The target is a DUF427 domain-containing protein: MTQTGEKLTIRDARTGRTIAEARADQYQKVEGNWYIDPAAVEQRVLKTTAHEYRCPYKGRCFYVDFEDGGDRTERVAWIYDDPKPGWEHIKGQYGFYAGETAAKFGKTREDARP

The starting antibody Fv, with its heavy chain (HC) and light chain (LC) each numbered sequentially: VH: EVQLVESGGGLVQPGKSLKLSCEASGFDLEYYIMHWVRQAPGRGLESVAYIIGKRGFTKYADAVKGRFTVSRDNAKNLLFLQMNILKSEDTAMYYCARLSIFSAYWGQGTMVTVSS VL: DIQMTQSPSSLPASLGDRVTINCQASQDISGQVNWYQQKPGKAPKLLIYYANNLADGVPSRFSGSGSGRDSSFTISSLESEDIGSYYCQQNYDYPLTFGPGTKLEIK

Every structure and binding outcome here is a computed prediction, not a measurement.

## Step 1: LC Y94V

LC Y94V, in CDR-L3, makes predicted binding stronger. The tyrosine only grazes target P56 and Y57, whereas valine nestles against both, and neighboring LC D93 gains a salt bridge to target R54. A compact, branched side chain seems to fit these rings better. This variant becomes the parent for the next step.

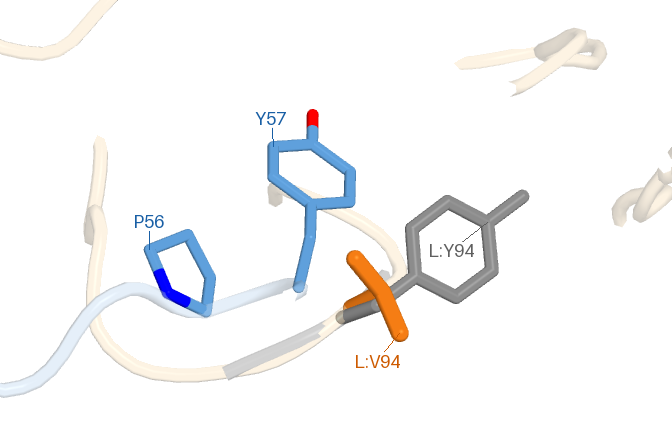
LC Y94V beside target P56 and Y57, with the old side chain gray, the new one orange and target residues blue. Dashes in these pictures mark polar contacts in a single prediction; a bond that most other predictions lack is treated as absent in the text.

## Step 2: HC H35D, I52L and R98I

This variant is predicted to bind about as well as the parent. HC D35 keeps the histidine's hydrogen bond to target Y57, and HC L52 still rests on target W87. HC I98 gives up the salt bridge to target E100, while HC F102 and LC Y49 lose contact with target K104. These losses have no evident net cost, and the parent stays.

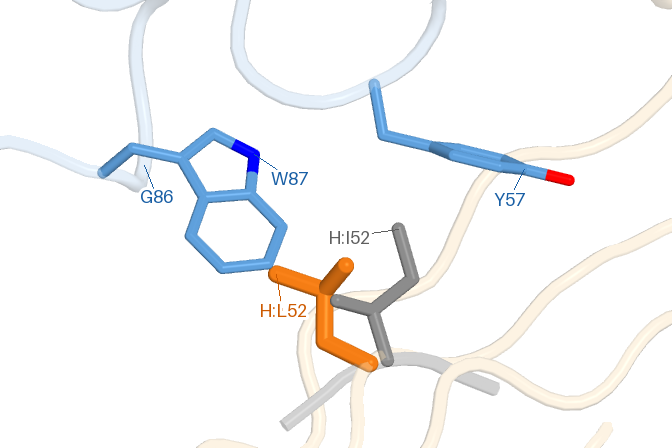
HC I52L with target Y57, G86 and W87.

## Step 3: HC R55Y and R98A, LC L96F

With these mutations applied, modeled binding is much reduced, and no reliable complex emerges. In the parent, HC R55 hydrogen-bonds to the target G86 backbone, HC R98 pairs with target E100, and LC L96 sits against target P56 and Y57. Losing R98 was tolerated in step 2, so the new aromatic rings are plausible but unproven culprits.

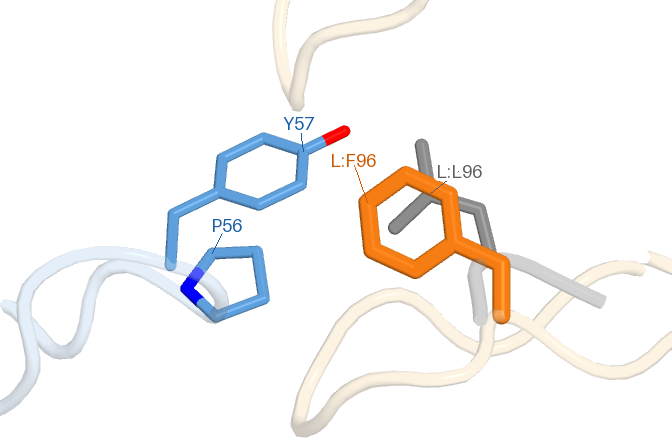
LC L96F with target P56 and Y57.

## Step 4: HC I52F, LC Q32W and D93T

Given these changes, the model would expect greatly diminished binding, and it cannot place the antibody with confidence. Large rings replace HC I52, which touches target W87, and LC Q32, which lies against target Y53 and R54 and hydrogen-bonds to the R54 backbone. Threonine also removes the charge that pairs LC D93 with target R54 and K84. Crowding may contribute, but the effects cannot be separated.

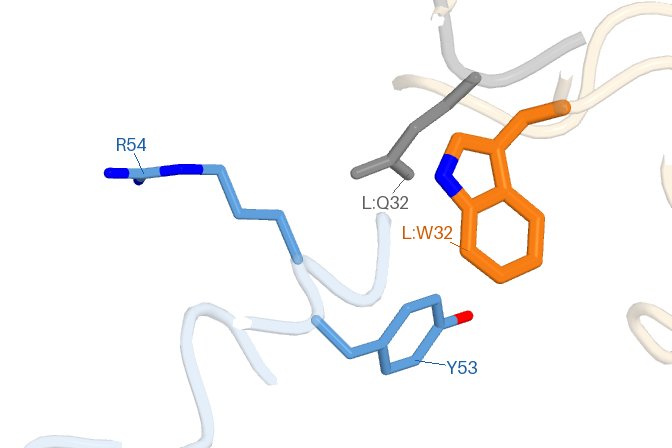
LC Q32W with target Y53 and R54.

## Step 5: HC S100D, LC Y50D and D93N

These mutations make little difference to predicted binding. Neither residue at HC 100 steadily touches the target. LC D50 hardly reaches target Y53, where the tyrosine made good contact, and LC Y49 loses target K104. LC N93 trades its salt bridges for a hydrogen bond to target K84, suggesting that the charge is dispensable. The parent is unchanged.

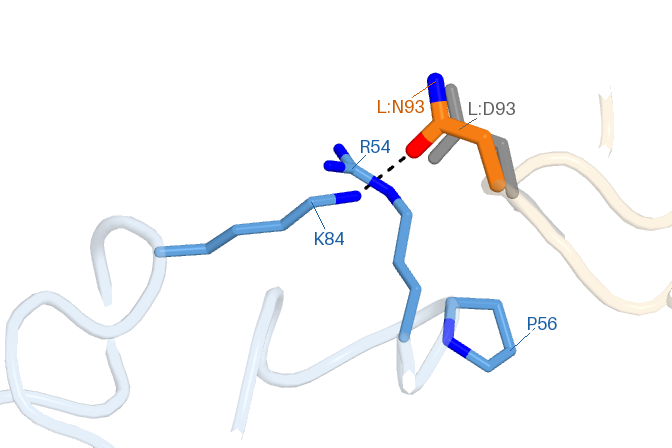
LC D93N with target R54, P56 and K84.

## Step 6: HC Y32H and R55L, LC Q32F

This variant is expected to bind far worse, and its pose is uncertain. Histidine shrinks the HC ring covering target E31 and G32. HC L55 and LC F32 cannot make their predecessors' side-chain hydrogen bonds to the backbone of target G86 and R54, respectively. An aromatic at LC 32 again accompanies a large drop, though never on its own.

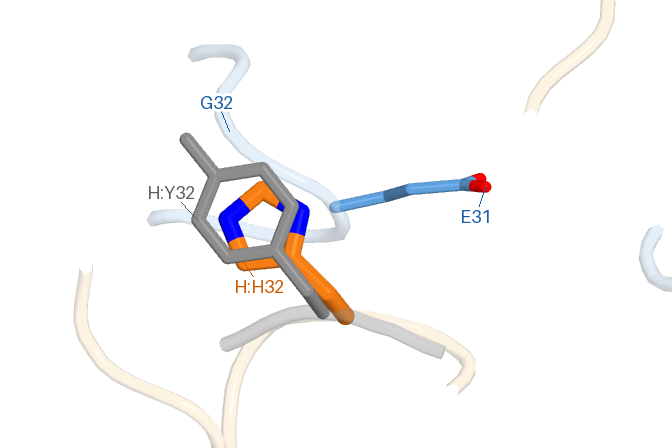
HC Y32H, laid onto the parent's pose, with target E31 and G32.

## Step 7: HC K54V

With HC K54V applied, computed binding is maintained. Neither lysine nor valine at this CDR-H2 position holds a steady contact with the target, which likely explains the indifference. The mutation is not carried forward.

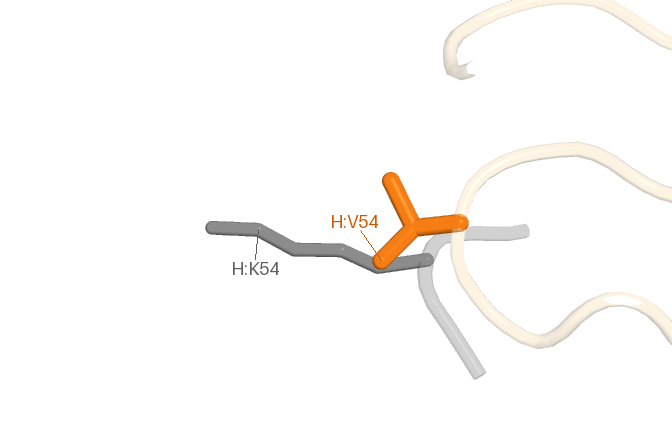
HC K54V, with no target residue close enough to be drawn.

## Step 8: LC Y49R, D93G and L96T

Given this set, the model would expect sharply diminished binding, with no dependable pose. Arginine replaces a framework tyrosine lying against target K104, potentially bringing like charges together. Glycine removes the LC 93 salt bridges, and threonine offers target P56 and Y57 less nonpolar surface than leucine. The blame cannot be assigned to any one change.

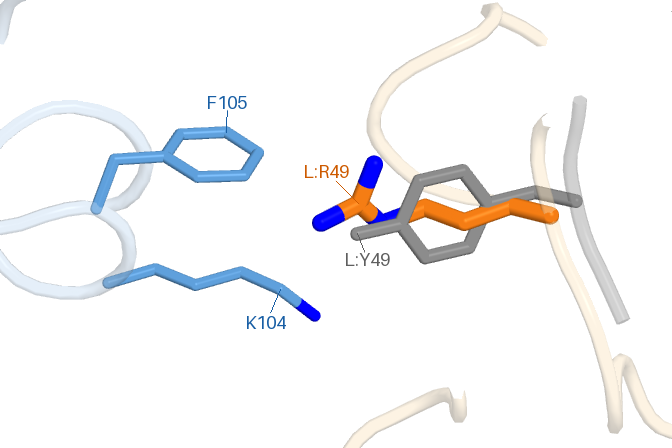
LC Y49R with target K104 and F105.

## Step 9: HC Y32L and I52V, LC D56W

These mutations make predicted binding weaker. HC V52 still meets target W87, but HC L32 keeps only target E31, losing G32. LC W56 merely brushes target K104, with which the aspartate formed a salt bridge. Elsewhere, HC Y31, R98 and F102 lose target K29, E100 and K104, respectively, so the cost may be spread across the interface.

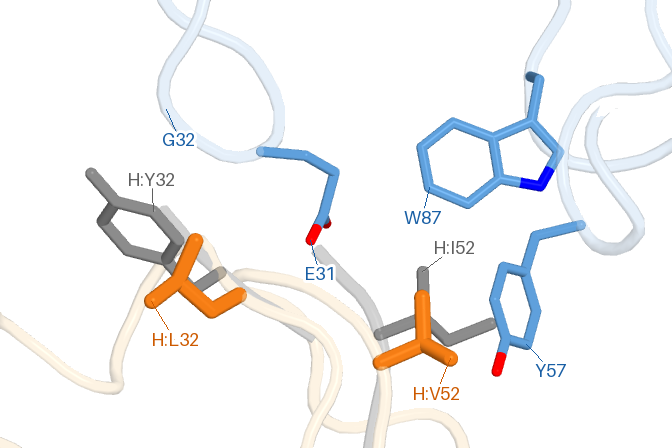
HC Y32L and I52V with target E31, G32, Y57 and W87.

## Step 10: LC D93E

The LC D93E variant is predicted to bind about equally well. Despite keeping its charge, the longer side chain loses the salt bridges to target R54 and K84 and only skims target P56. As in step 5, those bridges appear to add little. The parent keeps aspartate.

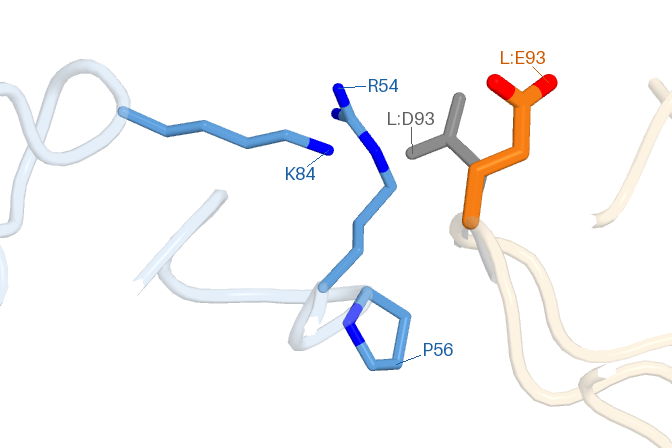
LC D93E with target R54, P56 and K84.

## Step 11: HC Y31E, LC N91D

With this pair applied, modeled binding is enhanced. In CDR-H1, HC Y31 leans on target K29, whereas glutamate forms a salt bridge with it. Backbone hydrogen bonding there now reaches target G32 as well as E31. LC D91 exchanges close contact with target P56 for glancing ones with Y53, R54 and P56. The new charge pair is an appealing explanation, though it is not tested alone. Both mutations enter the parent.

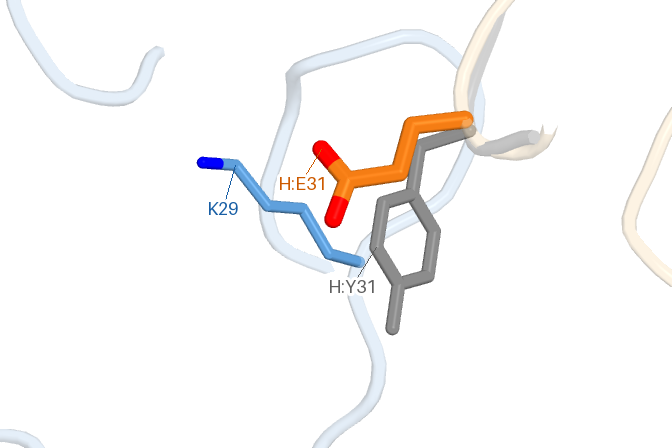
HC Y31E with target K29.

## Step 12: HC I52T

Given HC I52T, the model would expect improved binding. In the current parent, this CDR-H2 isoleucine touches target Y57 and W87, while the smaller, more polar threonine keeps only W87. The contacts do not explain the gain, but it belongs to this mutation alone, and T52 is kept.

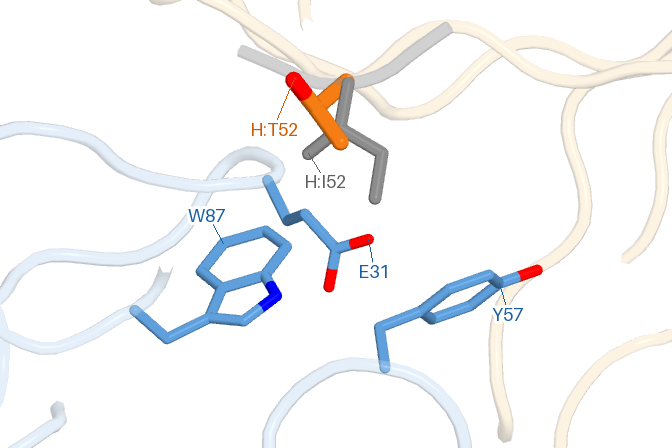
HC I52T with target E31, Y57 and W87.

## Step 13: HC Y32A, LC V94I and L96R

These mutations make predicted binding weaker. HC A32 loses the tyrosine's hold on target E31 and G32. LC I94 preserves valine's contacts, and LC R96 keeps target P56 while adding packing and a hydrogen bond to Y57. LC D91 settles against P56, but LC Q32 loses target Y53. As in step 9, removing the HC 32 ring is a plausible cause.

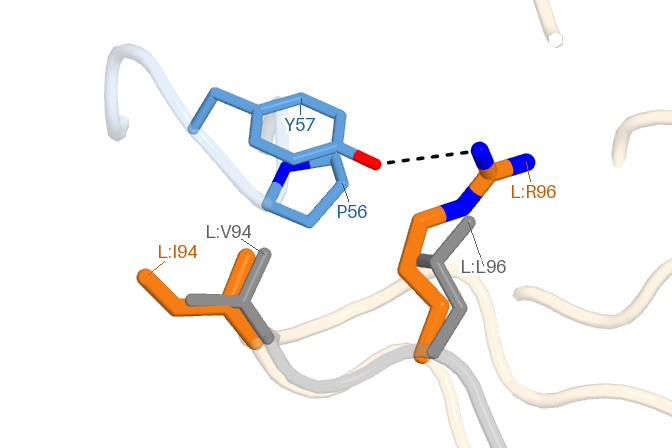
LC V94I and L96R with target P56 and Y57.

## Step 14: HC Y32F and I101F, LC D56N

This variant is predicted to bind the target better. HC F32 keeps a ring against target G32, though it loses E31, to which HC I33 gains a backbone hydrogen bond. In CDR-H3, HC F101 reaches target F105 as well as Y53, so the larger ring may better fill this aromatic patch. LC N56 replaces the salt bridge to target K104 with a hydrogen bond. All three join the parent and share the credit.

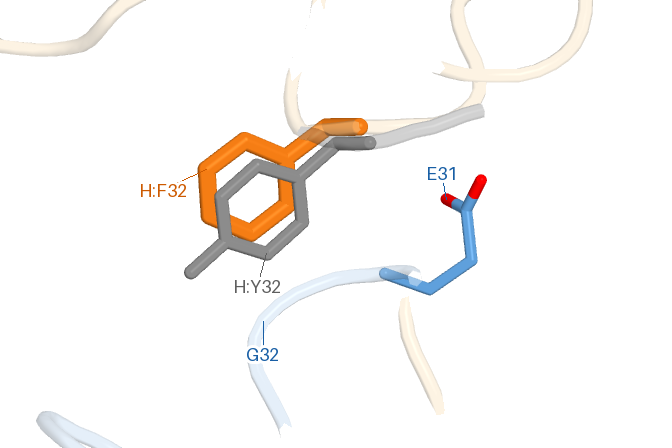
HC Y32F with target E31 and G32.

## Step 15: LC V94I

With LC V94I applied, computed binding is maintained. Isoleucine sits against target P56 and Y57 just as valine does, which suggests that the loss in step 13 came from the other mutations. Valine stays.

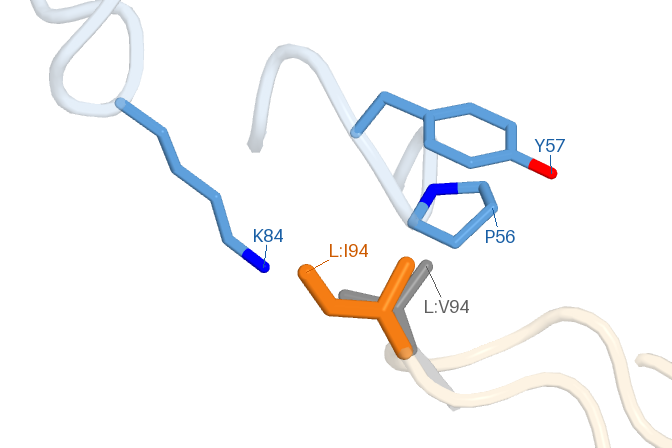
LC V94I with target P56, Y57 and K84.

## Step 16: LC Q32I, L54W and D91N

Given these mutations, the model would expect improved binding. LC I32 lies against target R54, giving up glutamine's contact with Y53 and its hydrogen bond to the R54 backbone. LC Y50 now bonds to that backbone, perhaps compensating. LC W54 makes a backbone hydrogen bond to target K104, which leucine scarcely reached. Restoring LC N91 brings back close contact with target P56, while LC D93 loses its bridge to R54. All three are kept, with their separate contributions unknown.

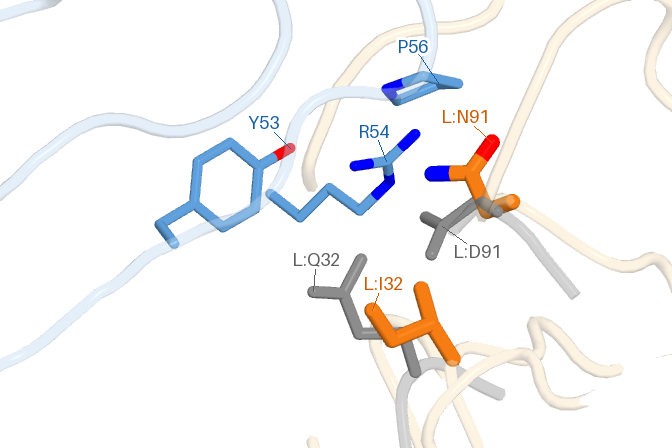
LC Q32I and D91N with target Y53, R54 and P56.

## What the predictions favor

The step 16 design is the best overall, with a confidently modeled interface and far stronger predicted binding than the start. It carries HC Y31E, Y32F, I52T and I101F, plus LC Q32I, L54W, D56N and Y94V.

Its sequence is: VH: EVQLVESGGGLVQPGKSLKLSCEASGFDLEEFIMHWVRQAPGRGLESVAYITGKRGFTKYADAVKGRFTVSRDNAKNLLFLQMNILKSEDTAMYYCARLSFFSAYWGQGTMVTVSS VL: DIQMTQSPSSLPASLGDRVTINCQASQDISGIVNWYQQKPGKAPKLLIYYANNWANGVPSRFSGSGSGRDSSFTISSLESEDIGSYYCQQNYDVPLTFGPGTKLEIK

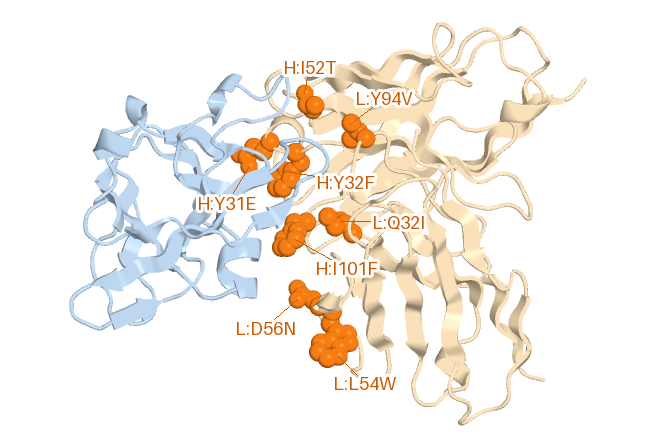
The final complex, with the target pale blue, the binder pale orange and side chains that differ from the start as orange spheres.

Around target P56 and Y57, the predictions favor close nonpolar packing: valine or isoleucine at LC 94, supported by LC N91 and L96 and HC I33, H35 and Y50. Beside target W87, they prefer threonine to isoleucine at HC 52. These preferences at LC 94 and HC 52 are the firmest, since they rest on single mutations.

Evidence from combined changes favors tyrosine or phenylalanine at HC 32 against target G32, and phenylalanine at HC 101 against target Y53 and F105. HC F102 covers the helical patch from target E100 to F105, while LC W54 and N56 hydrogen-bond to K104. Glutamate is favored at HC 31, whose backbone bonds to target E31, although its bridge to K29 is absent from the final model. Salt bridges from LC 93 appear optional.

The changes to avoid are aromatics at LC 32, nonaromatic residues at HC 32, and replacements of HC R55 or LC L96. Each appears only in variants predicted to bind worse, though always alongside other mutations.